# Side-chain swaps in a nanobody against a plasmid stabilisation system protein

The target was a plasmid stabilisation system protein from Pasteurellaceae.

Target sequence: MPKSWELSLTARSNVIEILQSVEDYTGHWLSAVSLWEQLQNKLDLIAFMPTIGRRREDGTLETFCRNYRIVYEIHLEKVYIITIIHSRRLYPRPS

Starting nanobody, with each chain numbered sequentially as shown: EVQLVESGGGVVQPGGSLRLSCVASRITVEDNIMAWYRQTPGNQRDWLATINTDGKTSYADSVKGRFTVSRDNAKNTVYLQMNSLRPEDTALYYCRDIVDDYWGQGTLVTVSS

Predicted structure:
């Protein structure tokens, strides 16, 4: 089977913040759940086809879901998700 | 691995009350978005209530004013207080760690006369 995916502690915190912000902004928790489902579907796709992302200057890969950038590494048994941030955020973490 | 164990389900008459508990292990409920869902046969799981990391709560319209989600961080437990129960509240009730996507096995609530 293709690799699985795993969230870093940072990426996990990112998701929590994103979902709470979506609920705060929309007033609709179901909108936040829908976003998380879409993100999970994208993470599943990344684990299935890890090379779909673009290479970043620090050697990590990135791809997008909705307006969110997903930064990841390909490990032997899994795809490791480093960060998930709104695509308009300037300054991804360079080395 | 994360484990979520629901309890407190049972048989109750219309208008009655029950309190469900969800005891978590390997996660801290205070640091996670925790939610309650329910499922009737042949249907998908329906969201009922959420408690965020900062303690803010949200409710589905169908249960607002009747159900209250809370937590006891010392016991690592999330609660669902269900008041003014109706026959249509009969369902299997699940606790969920939203971001880690873990579910409990559910606790059955039956509301019948």

All structures here were computed rather than measured, so every effect on binding is a prediction.

(1) The swaps N32E and I33F, in CDR1, were predicted to be very harmful. Binder position 32 exchanged a hydrogen bond to target R12 for a salt bridge, while F33 met the same target residues as the isoleucine: I16, L19, Q20 and W29. Binder T53 lost its backbone hydrogen bond to target Q20, perhaps displaced by the bulkier ring, though neither swap was isolated. The starting sequence remained the working design, the basis for each variant until one improved on it.

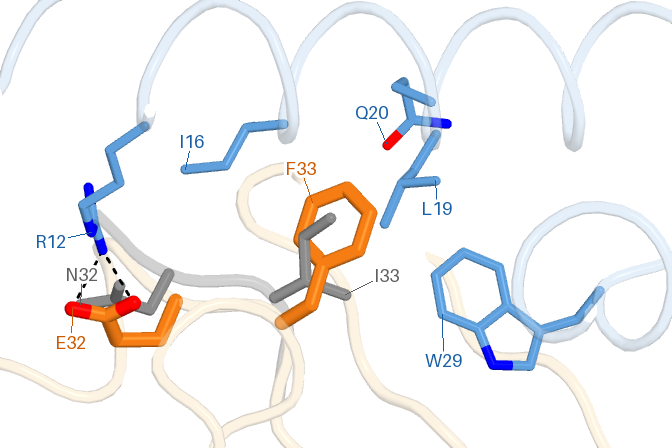
N32E and I33F, with old side chains gray, new ones orange, and target R12, I16, L19, Q20 and W29 blue. Only one of the repeated predictions is pictured each time, with dashes for its possible hydrogen bonds; the text follows the consensus of the predictions, so the two can differ.

(2) D31L, also in CDR1, was predicted to be neutral. The aspartate had only grazed target R12 and I16, and leucine merely brushed I16, suggesting little opportunity to bury a hydrophobic group.

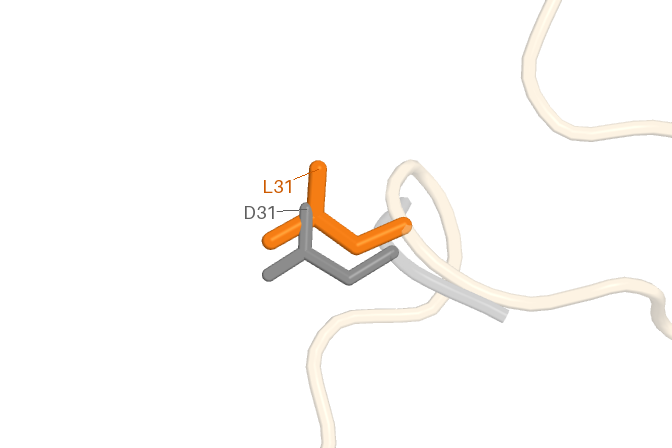
D31L, with no target residue near enough to draw.

(3) With V99I in CDR3, predicted affinity held steady. Valine had rested against target V15 and W36, and isoleucine also reached R12 and I16. The gain may have been offset at target Q20, which lost its packing with binder I33 and its backbone hydrogen bond with binder T53.

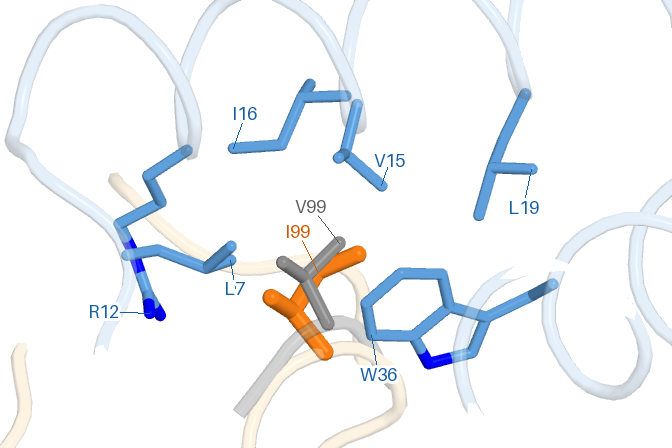
V99I among target L7, R12, V15, I16, L19 and W36.

(4) The CDR3 swap D101S was predicted to be harmless but brought no gain. Both side chains skimmed target Q40, and serine also approached W5. The salt bridge to target R12 passed from binder D100 to D97, so the arginine still had an acidic partner.

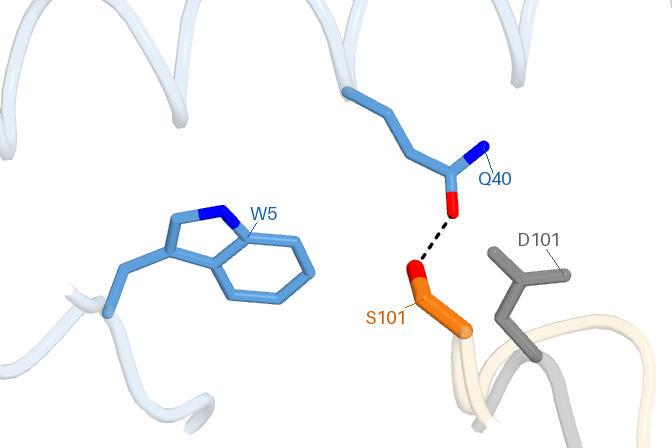
D101S near target W5 and Q40.

(5) D31F left predicted affinity essentially unchanged. Like the aspartate, the aromatic ring made only glancing contact with target R12 and I16, consistent with a position at the rim of the interface.

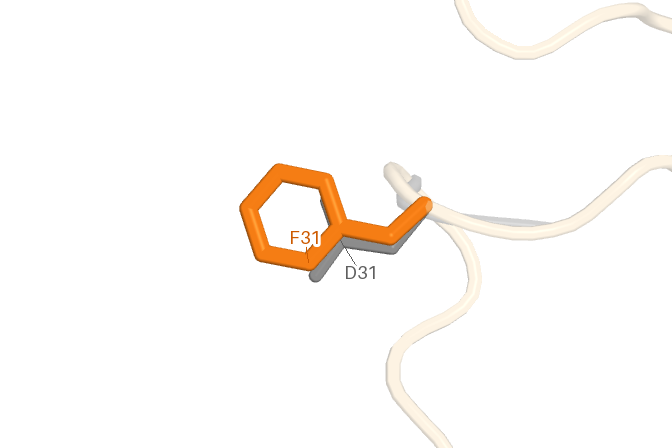
D31F, with no target residue within drawing range.

(6) The variant combining T53N in CDR2 with V99M was expected to be a weaker binder. Threonine's hydrogen bonds to target Q20 gave way to asparagine packing against target I16. Methionine kept valine's partners and added target R12, I16 and a backbone hydrogen bond to W36. Target Q20 gained a hydrogen bond from binder N52 but lost contact with binder I33. The losses around this glutamine plausibly outweighed the gains.

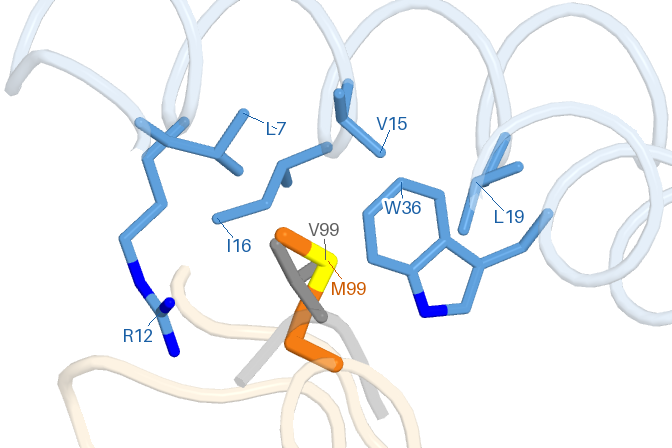
V99M among target L7, R12, V15, I16, L19 and W36.

(7) I33R was predicted to be severely deleterious. Isoleucine had lain against target I16, L19, Q20 and W29, a largely nonpolar patch where burying a charge would probably be costly. The variant could not be placed reliably on the target, so its contacts were unknown.

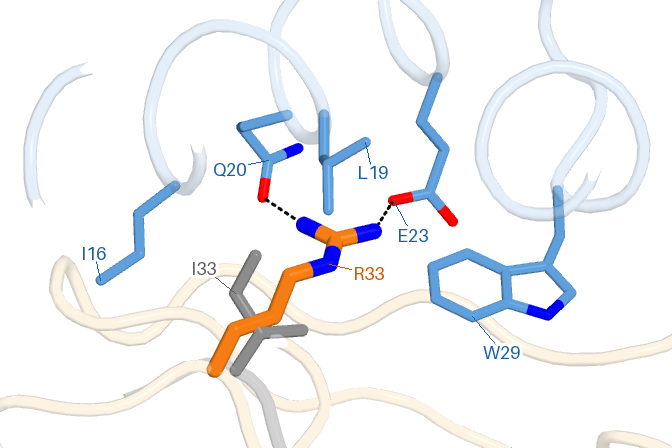
I33R with target I16, L19, Q20, E23 and W29.

(8) Predicted affinity fell steeply with I33V and the CDR3 swap I98H. The shorter valine retained target I16 and W29 but no longer reached L19 or Q20, and binder T53 lost its backbone bond to Q20. Histidine preserved isoleucine's contact with target W29 and backbone hydrogen bond to W36, adding target V33. Thinner packing, a polar ring in hydrophobic surroundings, or both could have been responsible.

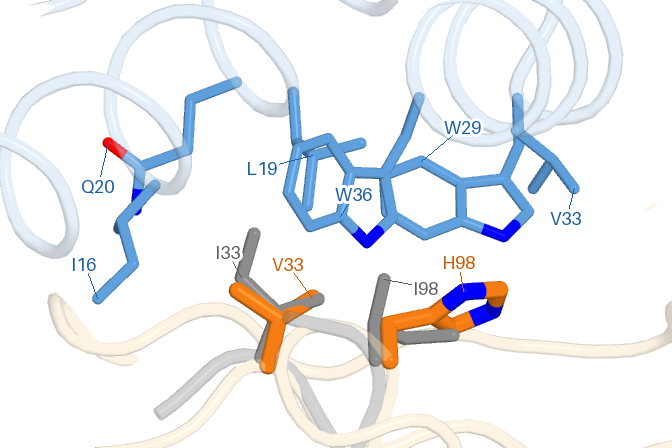
I33V and I98H beside target I16, L19, Q20, W29, V33 and W36.

(9) Together, K56R in CDR2 and D101P were predicted to be neutral. Arginine reproduced lysine's salt bridges to target E23 and D24, suggesting that either cation served. Proline leaned on target W5, whereas aspartate had skimmed Q40. Among other shifts, binder D97 replaced D100 opposite target R12, and target W29 traded contact with binder I98 for S58.

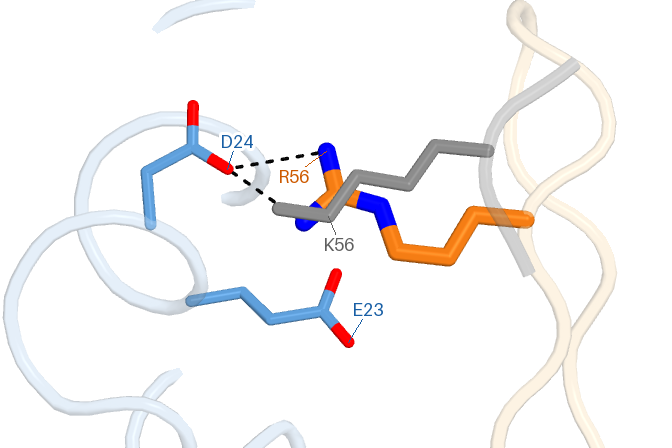
K56R opposite target E23 and D24.

(10) N32Q with V99W was expected to give a much weaker binder. The original residues had hydrogen-bonded to target R12 and packed against V15 and W36, respectively. No dependable model of the new complex emerged, so crowding by the large indole remained a conjecture.

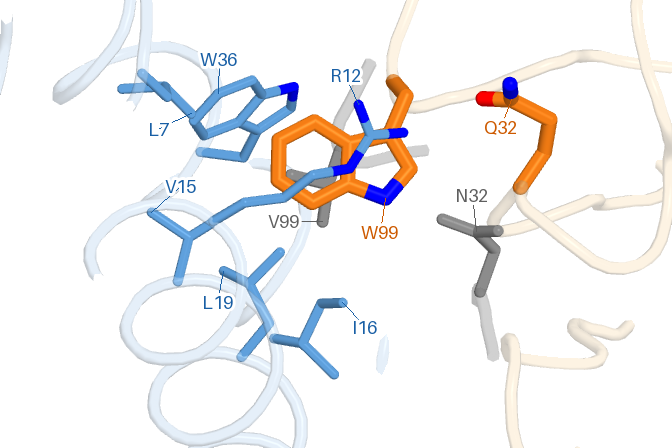
N32Q and V99W with target L7, R12, V15, I16, L19 and W36.

(11) The modelled interface deteriorated with N32Q and I33M. Glutamine maintained the hydrogen bond to target R12, but methionine lacked isoleucine's contact with target I16. Binder T53 stopped hydrogen-bonding to target Q20, although binder N52 began to, and framework W47 parted from target L30. A flexible chain may have fitted position 33 less well than a branched one, but the pairing left the cause open.

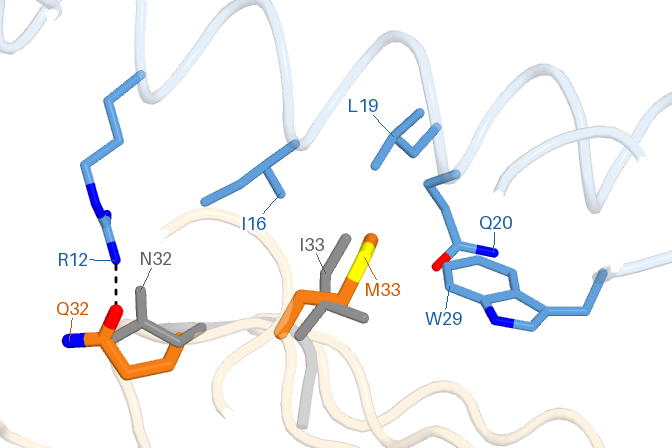
N32Q and I33M beside target R12, I16, L19, Q20 and W29.

(12) T50W and N52Q, both in CDR2, scarcely altered predicted affinity. Threonine had packed against and hydrogen-bonded to target W29, whereas tryptophan lay against target E23 and A32. Glutamine stayed on target Q20 and added hydrogen bonds to E23 and D24. These gains were perhaps cancelled as binder I33 and I98 left target W29 and binder W47 left target L30.

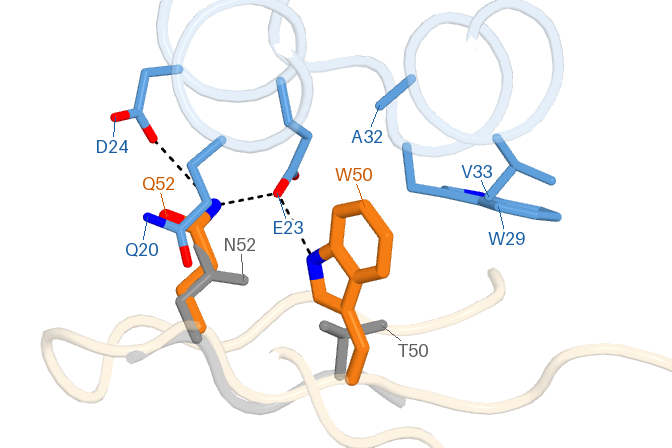
T50W and N52Q with target Q20, E23, D24, W29, A32 and V33.

(13) T50Y was predicted to be neutral. Tyrosine kept the packing against target W29, moved the hydrogen bond to target E23 and also packed there. Position 50 apparently accepted a ring, though binder I33 and T53 each surrendered an interaction with target Q20, and binder W47 lost target L30.

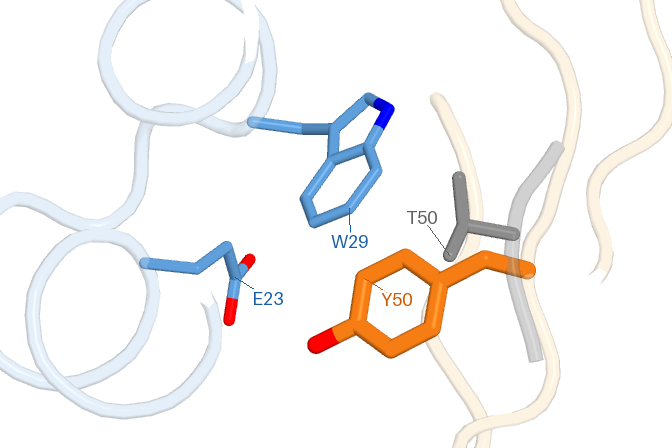
T50Y beside target E23 and W29.

(14) Predicted affinity rose with I98F. Isoleucine had touched target W29 and made a backbone hydrogen bond to W36. Phenylalanine gave up that bond but settled against target L19, W29, V33 and W36. Its broad nonpolar ring probably filled the space between these helical side chains more completely. This variant became the working design.

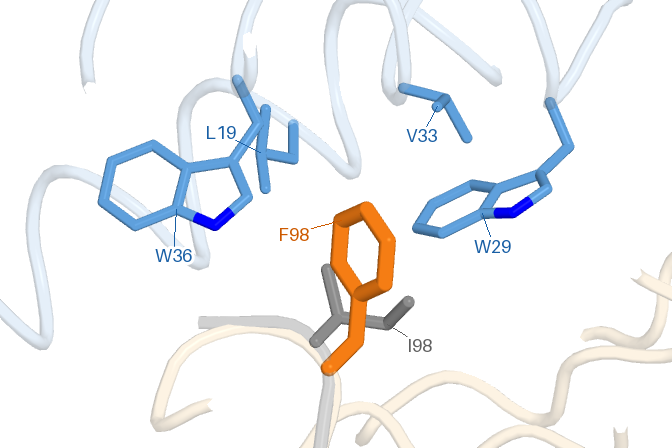
I98F among target L19, W29, V33 and W36.

(15) T53N alone was predicted to be very harmful. In the working design, threonine packed against target Q20 and hydrogen-bonded to it through both backbone and side chain. Asparagine abandoned all of this for contact with target I16. Polarity alone thus seemed insufficient without threonine's particular geometry.

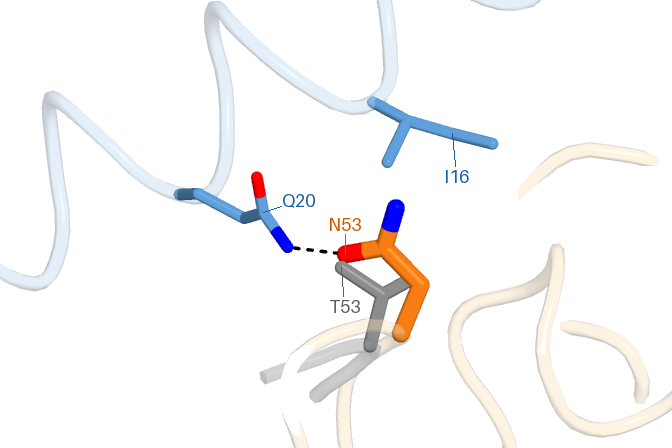
T53N near target I16 and Q20.

(16) The CDR2 pair N52F and S58T was predicted to be beneficial. Asparagine had contacted target Q20 and hydrogen-bonded to E23, while phenylalanine spread across Q20, E23 and W29. Serine's hydrogen bond to target E23 also disappeared, with threonine only brushing E23 and W29. Aromatic packing may have more than repaid the lost bonds, although neither swap was tested alone. Both entered the working design.

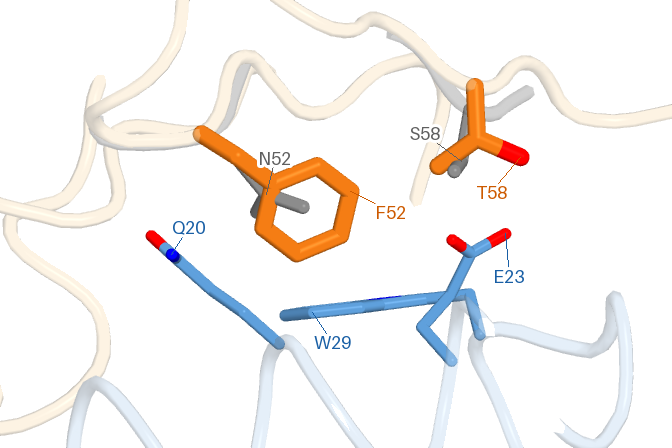
N52F and S58T beside target Q20, E23 and W29.

(17) With F52G and the reversion F98I, the modelled interface deteriorated sharply. Glycine, lacking a side chain, lost target E23 and W29 and hardly reached Q20. Isoleucine kept target W29 but shed the packing against L19, V33 and W36. New backbone hydrogen bonds from binder I98 and V99 to target W36 apparently could not replace the two rings.

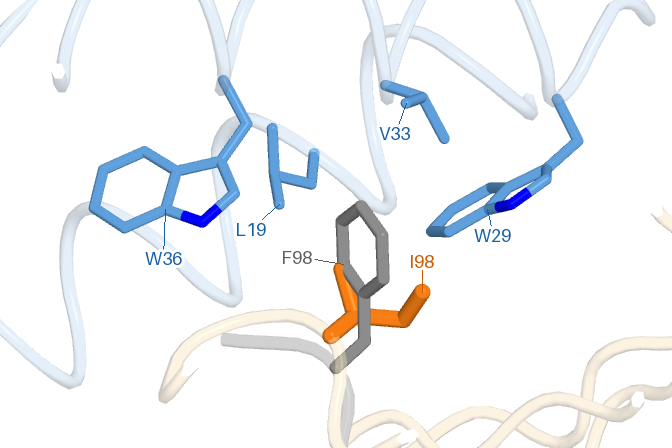
F98I among target L19, W29, V33 and W36.

(18) D31L, now made in the updated working design, was again predicted to be neutral and was not retained. Leucine, like aspartate, stayed at the fringe of target R12 and I16.

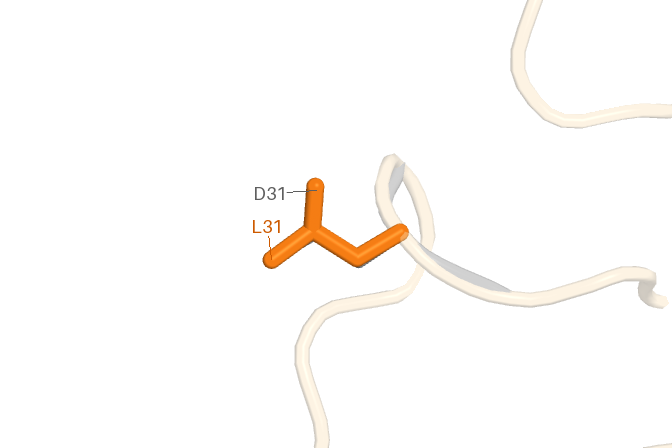
D31L, with no target residue close enough to show.

The best design carried N52F, S58T and I98F, and was expected to be a much stronger binder than the starting nanobody. Its interface was modelled with confidence.

Final sequence: EVQLVESGGGVVQPGGSLRLSCVASRITVEDNIMAWYRQTPGNQRDWLATIFTDGKTTYADSVKGRFTVSRDNAKNTVYLQMNSLRPEDTALYYCRDFVDDYWGQGTLVTVSS

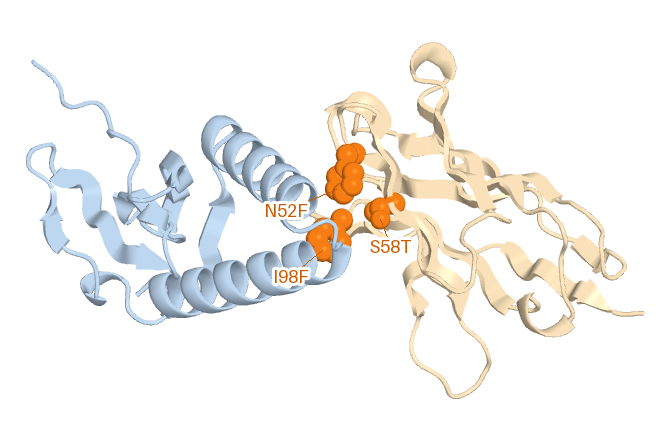
The whole final complex, with the target pale blue, the binder pale orange and side chains differing from the start as orange spheres.

Overall, the predictions favored close nonpolar packing on the target's helices, especially around W29. On the binder, this meant phenylalanine at 98 against target L19, W29, V33 and W36, and phenylalanine at 52, introduced alongside T58, across target Q20, E23 and W29. Isoleucine was preferred at binder position 33, and valine or isoleucine suited 99. Among polar contacts, the predictions favored binder T53 hydrogen-bonded to target Q20. The best design also kept binder N32 and D100 on target R12, and a positive side chain at 56 facing target D24. Binder positions 31, 50 and 101 tolerated the swaps tried without predicted benefit.

The models argued against asparagine at binder position 53, a positive charge at 33, and removing both phenylalanines. Other replacements of binder I33, histidine at 98, methionine or tryptophan at 99, and changes at 32 also warranted caution, though they appeared only in paired swaps. Added contacts brought no predicted gain where they cost the binder part of the hold of I33 or T53 on target Q20.